Side-chain edits in a minibinder against a phosphopantetheine-binding protein

The target was a phosphopantetheine-binding protein from Actinomycetes, or possibly one domain of it.

Target sequence: MWDDRFEQILRPFLPFLPPQEELTPESDLKDLGLDSLGTVQLLGTLEEDYQVRFRDSALTMDTFRTAGVLWDTVRGMLQSTAS

Starting minibinder sequence: SLQAEEAQRYYEPRFNEVISLLENMEIKDAEERERVKFLIFLAKYQFKQLVEQLYAAKTEAEADAKTAGLSNLVTGLFEYVEELEEEEAALAAQ

A model of the two together, with the target as the first chain:
Amino acid sequence: MWDDRFEQILRPFLPFLPPQEELTPESDLKDLGLDSLGTVQLLGTLEEDYQVRFRDSALTMDTFRTAGVLWDTVRGMLQSTAS
Amino acid sequence: SLQAEEAQRYYEPRFNEVISLLENMEIKDAEERERVKFLIFLAKYQFKQLVEQLYAAKTEAEADAKTAGLSNLVTGLFEYVEELEEEEAALAAQ
């Protein structure tokens, strides 16, 4: 689904996710410990690492609801910049 | 409850203070300004949820956990403001 890079970036922001437990597309990021400050820090880390920009339409609570939605958002931005 | 009312009276003014600092901060980088606006939105939502959960708490342990959440949010936001101020000071020194 997503590569190891995405998961490695995401896991430090999810203190309630045990190291042995799988992160799935349905995993609720807030339930796993993502808070307001963590969300903005994660957003900045993703922008830097993937060289993408979260613009107005992506800057919503829904974008960070689950790992799947977040990945689809990042993937969509990567695909739109490919030519 | 009395515990919920006391915690709200303590943390709400401090939360409002740090939100005002963020709202009034002069941030030169447009991308950083947009991220701060998003943070303010998320922080206000989180604060509201924590207060609602604090009033819904049925045990002292539950109320203590939500009070700790309020403390962590407010403290974290003040630390973030300090980081932004340090970044502005460092840029001005260049």

All structures and outcomes described here were computed by a predictive model, and none was confirmed by experiment.

The first mutant carried F38->W in helix 2 of the binder, where the phenylalanine lay against target L43, L59, T60 and F64. The edit was predicted to destabilize the complex severely. The model could no longer place the binder with confidence, which suggested that the bicyclic indole was too bulky for this largely hydrophobic pocket.

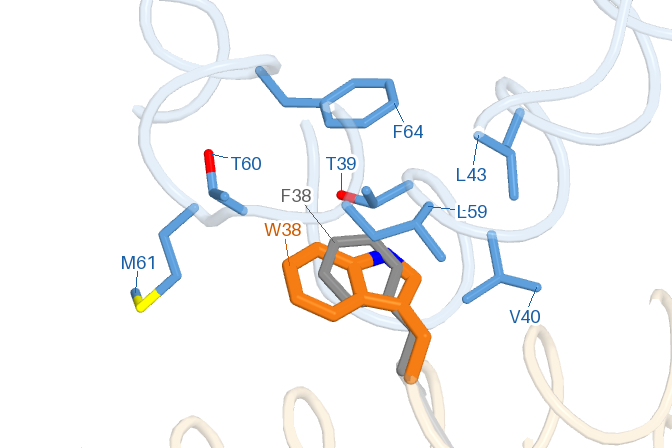
F38->W among target L43, L59, T60 and F64, with the old side chain in gray, the new one in orange and target residues in blue. In every panel, a dashed line is a polar contact in that particular model; a bond that most other predictions lack is treated as absent in the text.

A43->N altered a helix 2 alanine that only grazed target S36. The calculation strongly disfavored it, and no reliable binding mode emerged. There was probably too little room at this position for a larger, polar side chain.

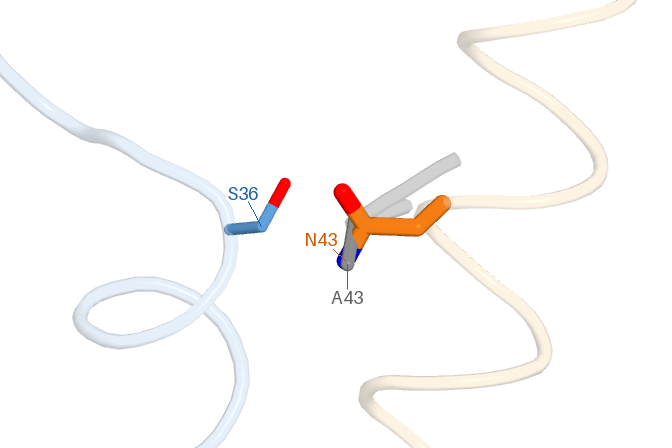
A43->N beside target S36.

The next mutant combined A43->N with L42->E, replacing a leucine that rested on target S36 and T39. By the model, it was far less likely to bind than the starting design, and its placement was uncertain. Burying a carboxylate may have been costly, but A43->N alone had already caused a large loss, so the glutamate's share was unknown.

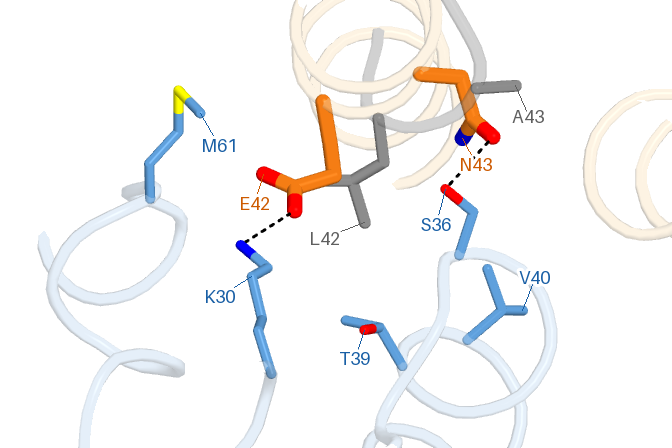
L42->E and A43->N near target S36, T39 and V40.

R35->E and Q46->R were made together. Binder R35 had touched target L43 and formed a salt bridge with target E47, while binder Q46 had hydrogen-bonded to the side chain and backbone of target S36. The pair was predicted to be highly deleterious and gave no dependable complex. Either a negative charge facing target E47 or the loss of the glutamine's hydrogen bonds could have been responsible.

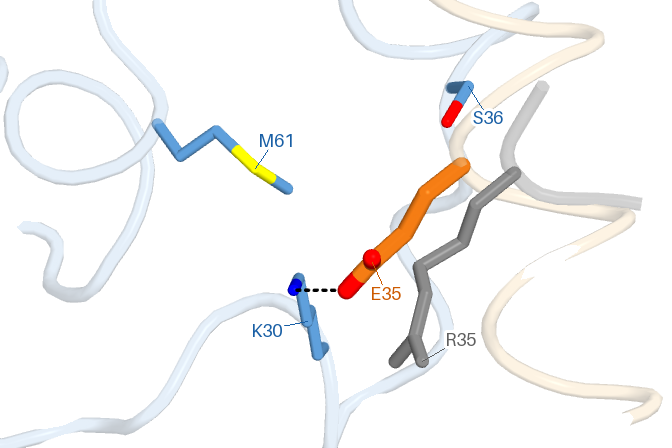
R35->E with target K30, S36 and M61, the old binder superimposed on the new pose.

Y45->W enlarged a helix 2 ring that lay on target M61, and the accompanying L77->M changed a helix 3 leucine in contact with target L37. This mutant was predicted to destabilize the complex. The tryptophan kept target M61 and reached target K30, and the backbone of binder L42 gained a hydrogen bond to target S36, but the methionine only brushed target L37. Looser packing there may have outweighed the gains, although neither edit was tested alone.

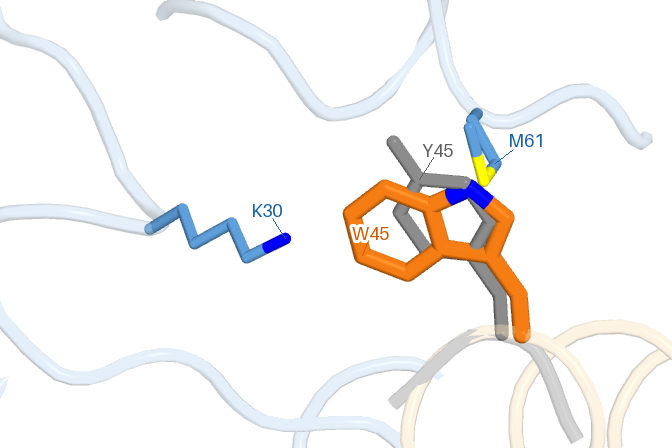
Y45->W with target K30 and M61.

Q49->M replaced a helix 2 glutamine that made marginal contact with target K30. The calculation disfavored the edit heavily and left the binder's position unresolved. So light a contact hardly explained the loss, though a polar amide may suit the neighborhood of a lysine better than methionine does.

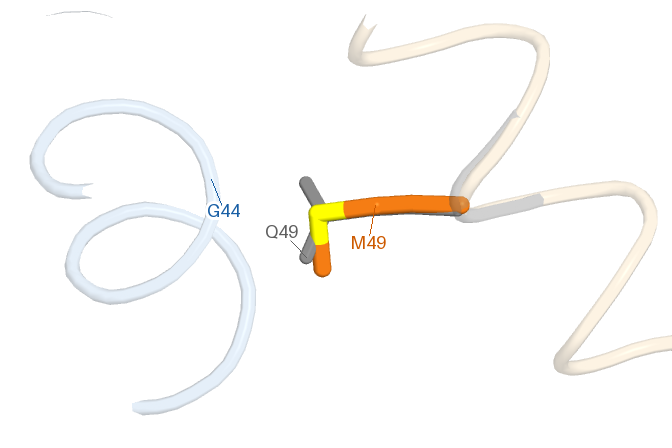
Q49->M with target G44, the old binder superimposed on the new pose.

Another mutant paired F41->S, at a ring lying against target M61, with G76->L, at a helix 3 glycine that just reached target L37. It was much less likely to bind, by the model. The new leucine packed against target L37 and binder L42 picked up target M61, but the serine made no lasting contact and binder R35 sat near the like charge of target R53. Loss of the aromatic packing was a plausible cause, as was crowding at the former glycine.

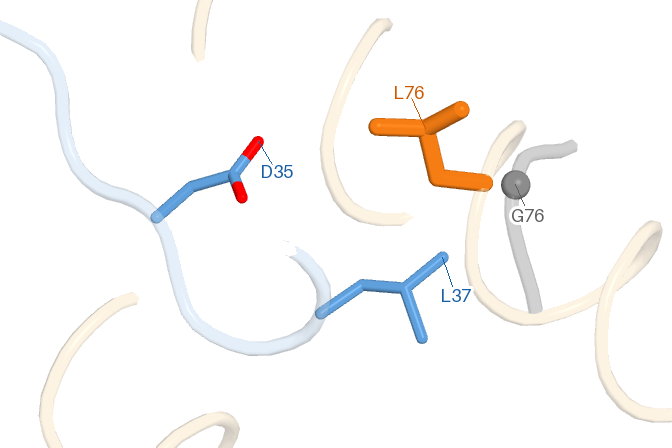
G76->L near target D35 and L37.

L42->H changed only the leucine that lay over target S36 and T39, and it was predicted to be deleterious. The histidine retained both contacts, hydrogen-bonded to target S36 and reached target M61. Elsewhere, however, packing was lost between binder E31 and target R53 and between binder F38 and target L43. The polar ring may have gained its local contacts by shifting the rest of the helix.

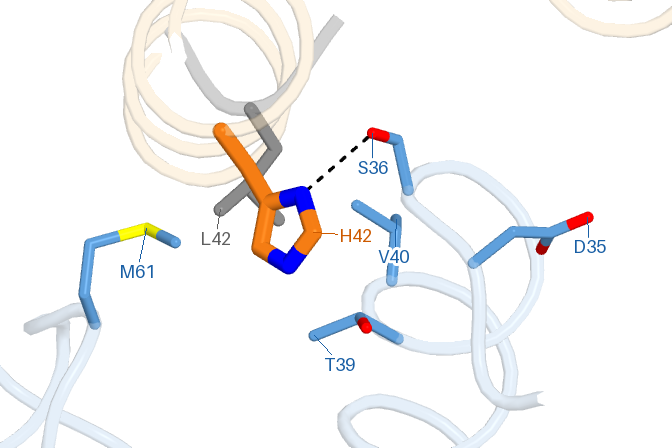
L42->H with target S36, T39 and M61.

F41->L and Q46->S together reduced the side chain on target M61 and shortened the one hydrogen-bonded to target S36. A large destabilization was predicted, with no trustworthy arrangement of the two chains. Serine probably could not span the distance that glutamine had, but its effect was not separable from removal of the ring.

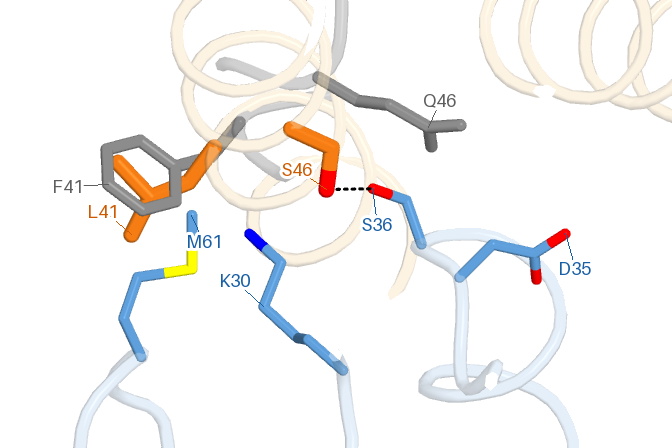
Q46->S and F41->L near target D35, S36 and M61.

G69->A added a methyl group at a helix 3 position that had no stable contact with the target. The edit was predicted to be beneficial, and this mutant replaced the starting sequence as the best design so far. The alanine made no stable contact either, although binder E31 gained a salt bridge to target R55. Because alanine favors helices more than glycine does, the benefit may have come indirectly from a firmer helix 3.

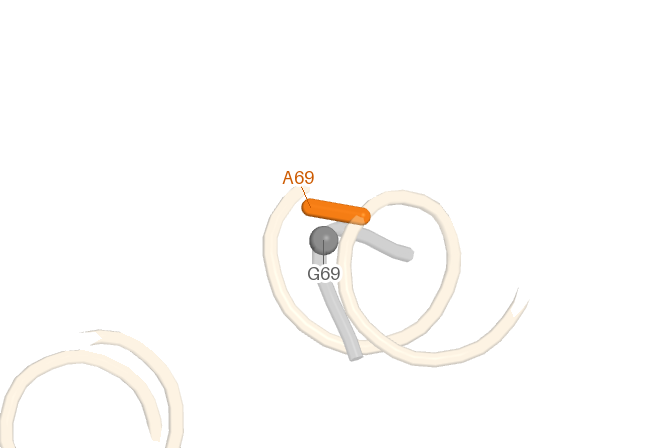
G69->A, with no target residue close enough to be drawn.

On that background, L73->M altered a helix 3 leucine in light contact with target S36 and L37. The model judged the mutant far less likely to bind. The methionine grazed only target S36, and binder L77 lost its packing against target L37. The branched leucine may therefore have supported the packing of its neighbors despite touching little itself.

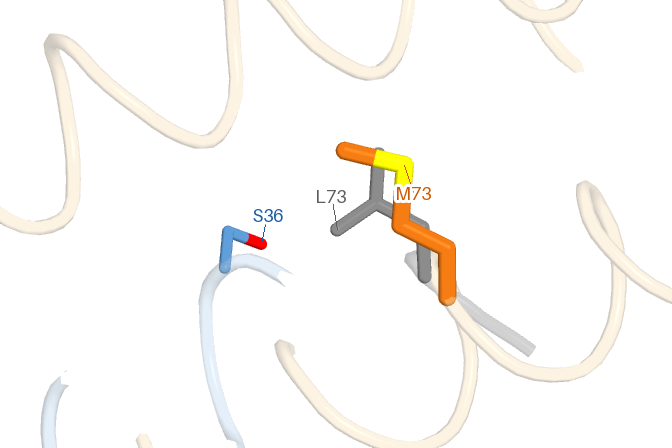
L73->M beside target S36.

F38->L and L39->F exchanged adjacent binder side chains, the first seated among target L43, L59, T60 and F64, the second against target S36, L37 and V40. The exchange was strongly disfavored by the calculation, which found no convincing complex. Since the composition was unchanged, shape at one or both sites apparently mattered beyond hydrophobicity alone.

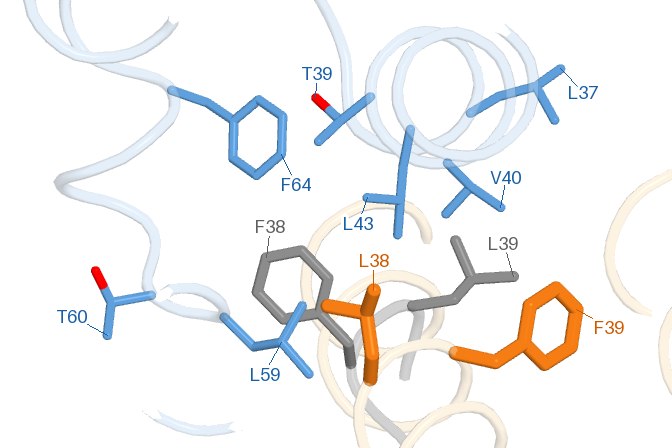
F38->L and L39->F among target L37, V40, L43, L59 and F64.

F41->Y added a hydroxyl to the ring on target M61, while L42->T replaced the leucine on target S36 and T39. Together they were predicted to be severely deleterious, and the binder could not be placed reliably. Threonine is shorter, more polar and less suited to a helix than leucine, which offered one explanation, but the tyrosine may also have contributed.

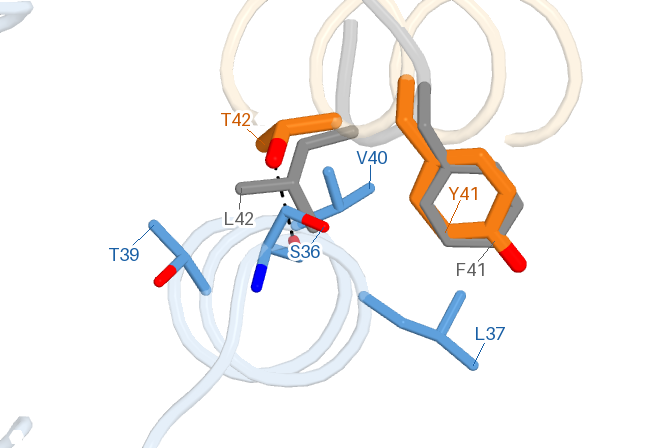
L42->T and F41->Y with target S36, L37, T39 and V40, the old binder superimposed on the new pose.

E34->K reversed a binder charge lying close to the similarly negative target D56, and Y45->H put a smaller ring at a position contacting target M61. This pair was predicted to stabilize the complex, and both edits joined G69->A in the best design so far. The lysine formed a salt bridge with target D56 and the histidine stayed on target M61. Binder E31, meanwhile, lost its salt bridges to target R53 and R55 and came near target E47. Turning repulsion into attraction at target D56 was a likely source of the gain, although no mutant isolated it.

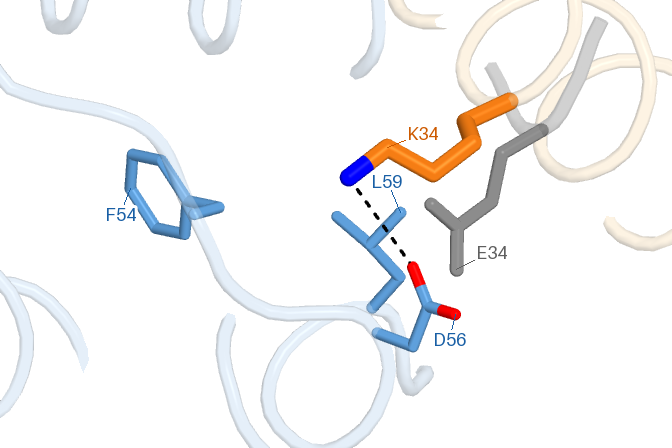
E34->K with target F54, D56 and L59.

E31->I was then combined with Y80->R. The glutamate had lain against target R53 and near the like charge of target E47, and the helix 3 tyrosine had packed against target L37. The calculation favored this mutant, which became the best design so far. Isoleucine preserved the contact with target R53 without the repulsion, whereas the arginine only skimmed target L37. Target L43 gained contact with binder F38 and lost it with binder R35. Relief of the charge conflict may have helped, but the credit could not be divided between the edits.

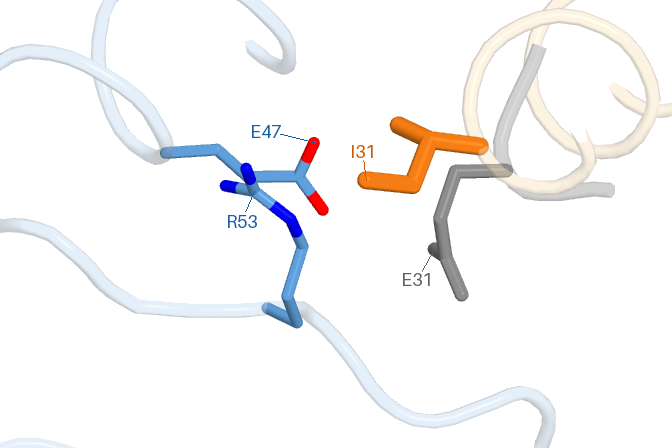
E31->I with target E47 and R53.

F38->Y added a hydroxyl to the ring held by target L43, L59, T60 and F64. It was predicted to be roughly neutral and was not carried forward. The tyrosine kept that packing and hydrogen-bonded to the backbone of target T60. New hydrogen bonds also joined binder K34 to the backbone of target F54 and the backbone of binder L42 to target S36, and binder F41 reached target T60. The pocket seemed to accept either six-membered ring, with the cost of desolvating the hydroxyl perhaps cancelling the added contacts.

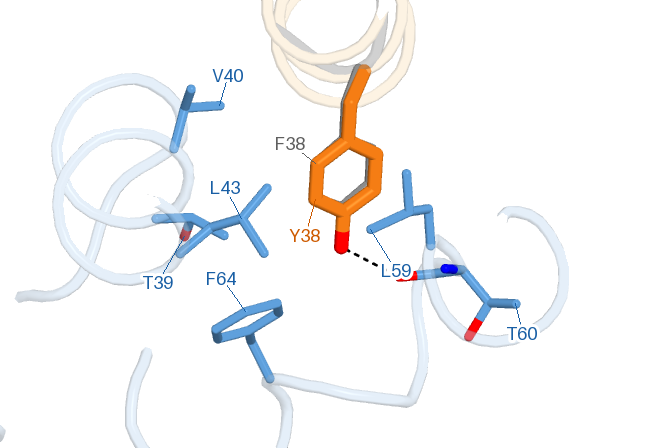
F38->Y among target L43, L59, T60 and F64.

A43->G removed the methyl group from the alanine bordering target S36. By the model, the mutant was about as likely to bind as the best design so far, and alanine was retained. Glycine made the same faint contact. Set beside the asparagine result, this suggested that the position mainly needed to stay small.

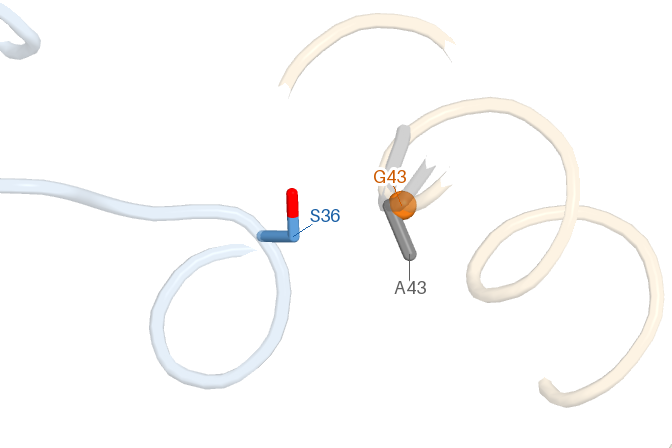
A43->G beside target S36.

Q46->N shortened by one methylene the amide that bonded to both the side chain and backbone of target S36. The calculation disfavored the change. Asparagine held the side-chain bond but lost the one to the backbone, and binder L77 came away from target L37, although the backbone of binder L42 gained a bond to target S36. The full reach of glutamine appeared to matter here.

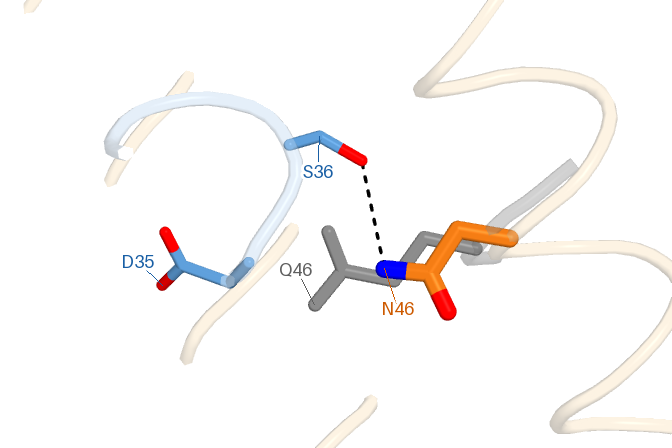
Q46->N near target D35 and S36.

L39->M and A43->L changed the leucine lying across target S36, L37 and V40 and the alanine at the edge of target S36. They were predicted to destabilize the complex greatly, and no well-defined binding mode remained. Crowding by leucine at binder position 43 would agree with the other variants there, though a cost from the methionine could not be excluded.

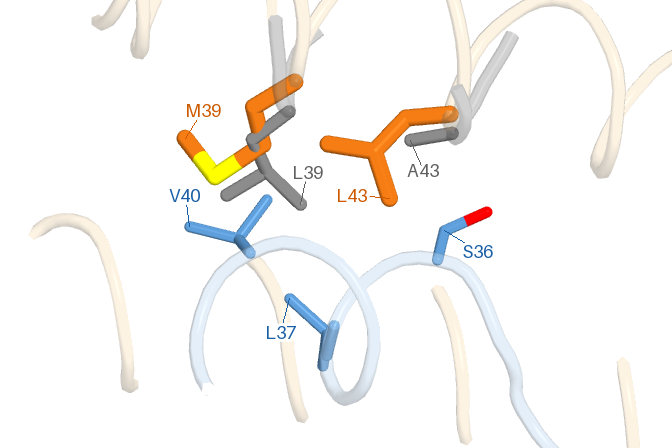
L39->M and A43->L with target S36, L37 and V40.

The best design overall carried E31->I, E34->K, Y45->H, G69->A and Y80->R. By the model, it was far more likely to bind than the starting design, and its interface was predicted with confidence.

Final minibinder sequence: SLQAEEAQRYYEPRFNEVISLLENMEIKDAIERKRVKFLIFLAKHQFKQLVEQLYAAKTEAEADAKTAALSNLVTGLFERVEELEEEEAALAAQ

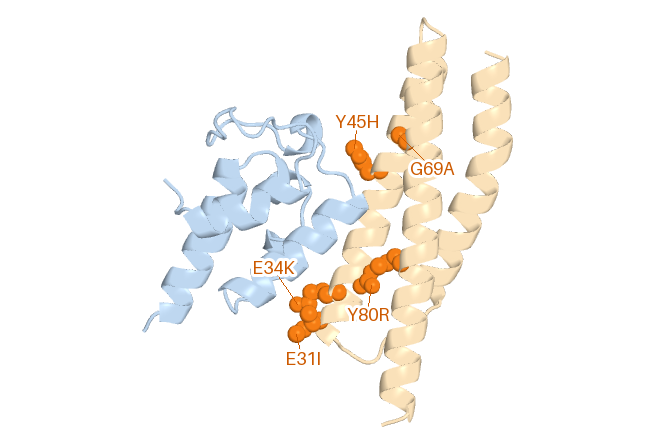
The whole final complex, with the target in pale blue, the binder in pale orange and side chains that differ from the start as orange spheres.

Taken together, the predictions favored an interface carried by helix 2 of the binder, with a closely fitted hydrophobic center. Binder position 38 took phenylalanine or tyrosine in the pocket of target L43, L59, T60 and F64. Around it, binder L39 covered target S36, L37 and V40, binder L42 lay on target S36 and T39, and the rings of binder F41 and H45 met target M61, although positions 39, 41 and 45 were only ever changed alongside other edits. Glutamine was preferred at binder positions 46 and 49, which hydrogen-bonded to target S36 and K30 respectively in the final model, and position 43 needed a residue as small as alanine or glycine.

At the charged end of the site, the favored designs set binder K34 against target D56, binder R35 against target E47 and the uncharged binder I31 against target R53. In helix 3 they had alanine at position 69 and kept leucines at 73 and 77, near target L37. The predictions argued against extra bulk at binder positions 38 and 43 of the kind brought by tryptophan and asparagine, a polar residue at 42, a shorter side chain at 46 and methionine at 49 or 73. They also gave no support to adding contacts at the expense of the packing already in place.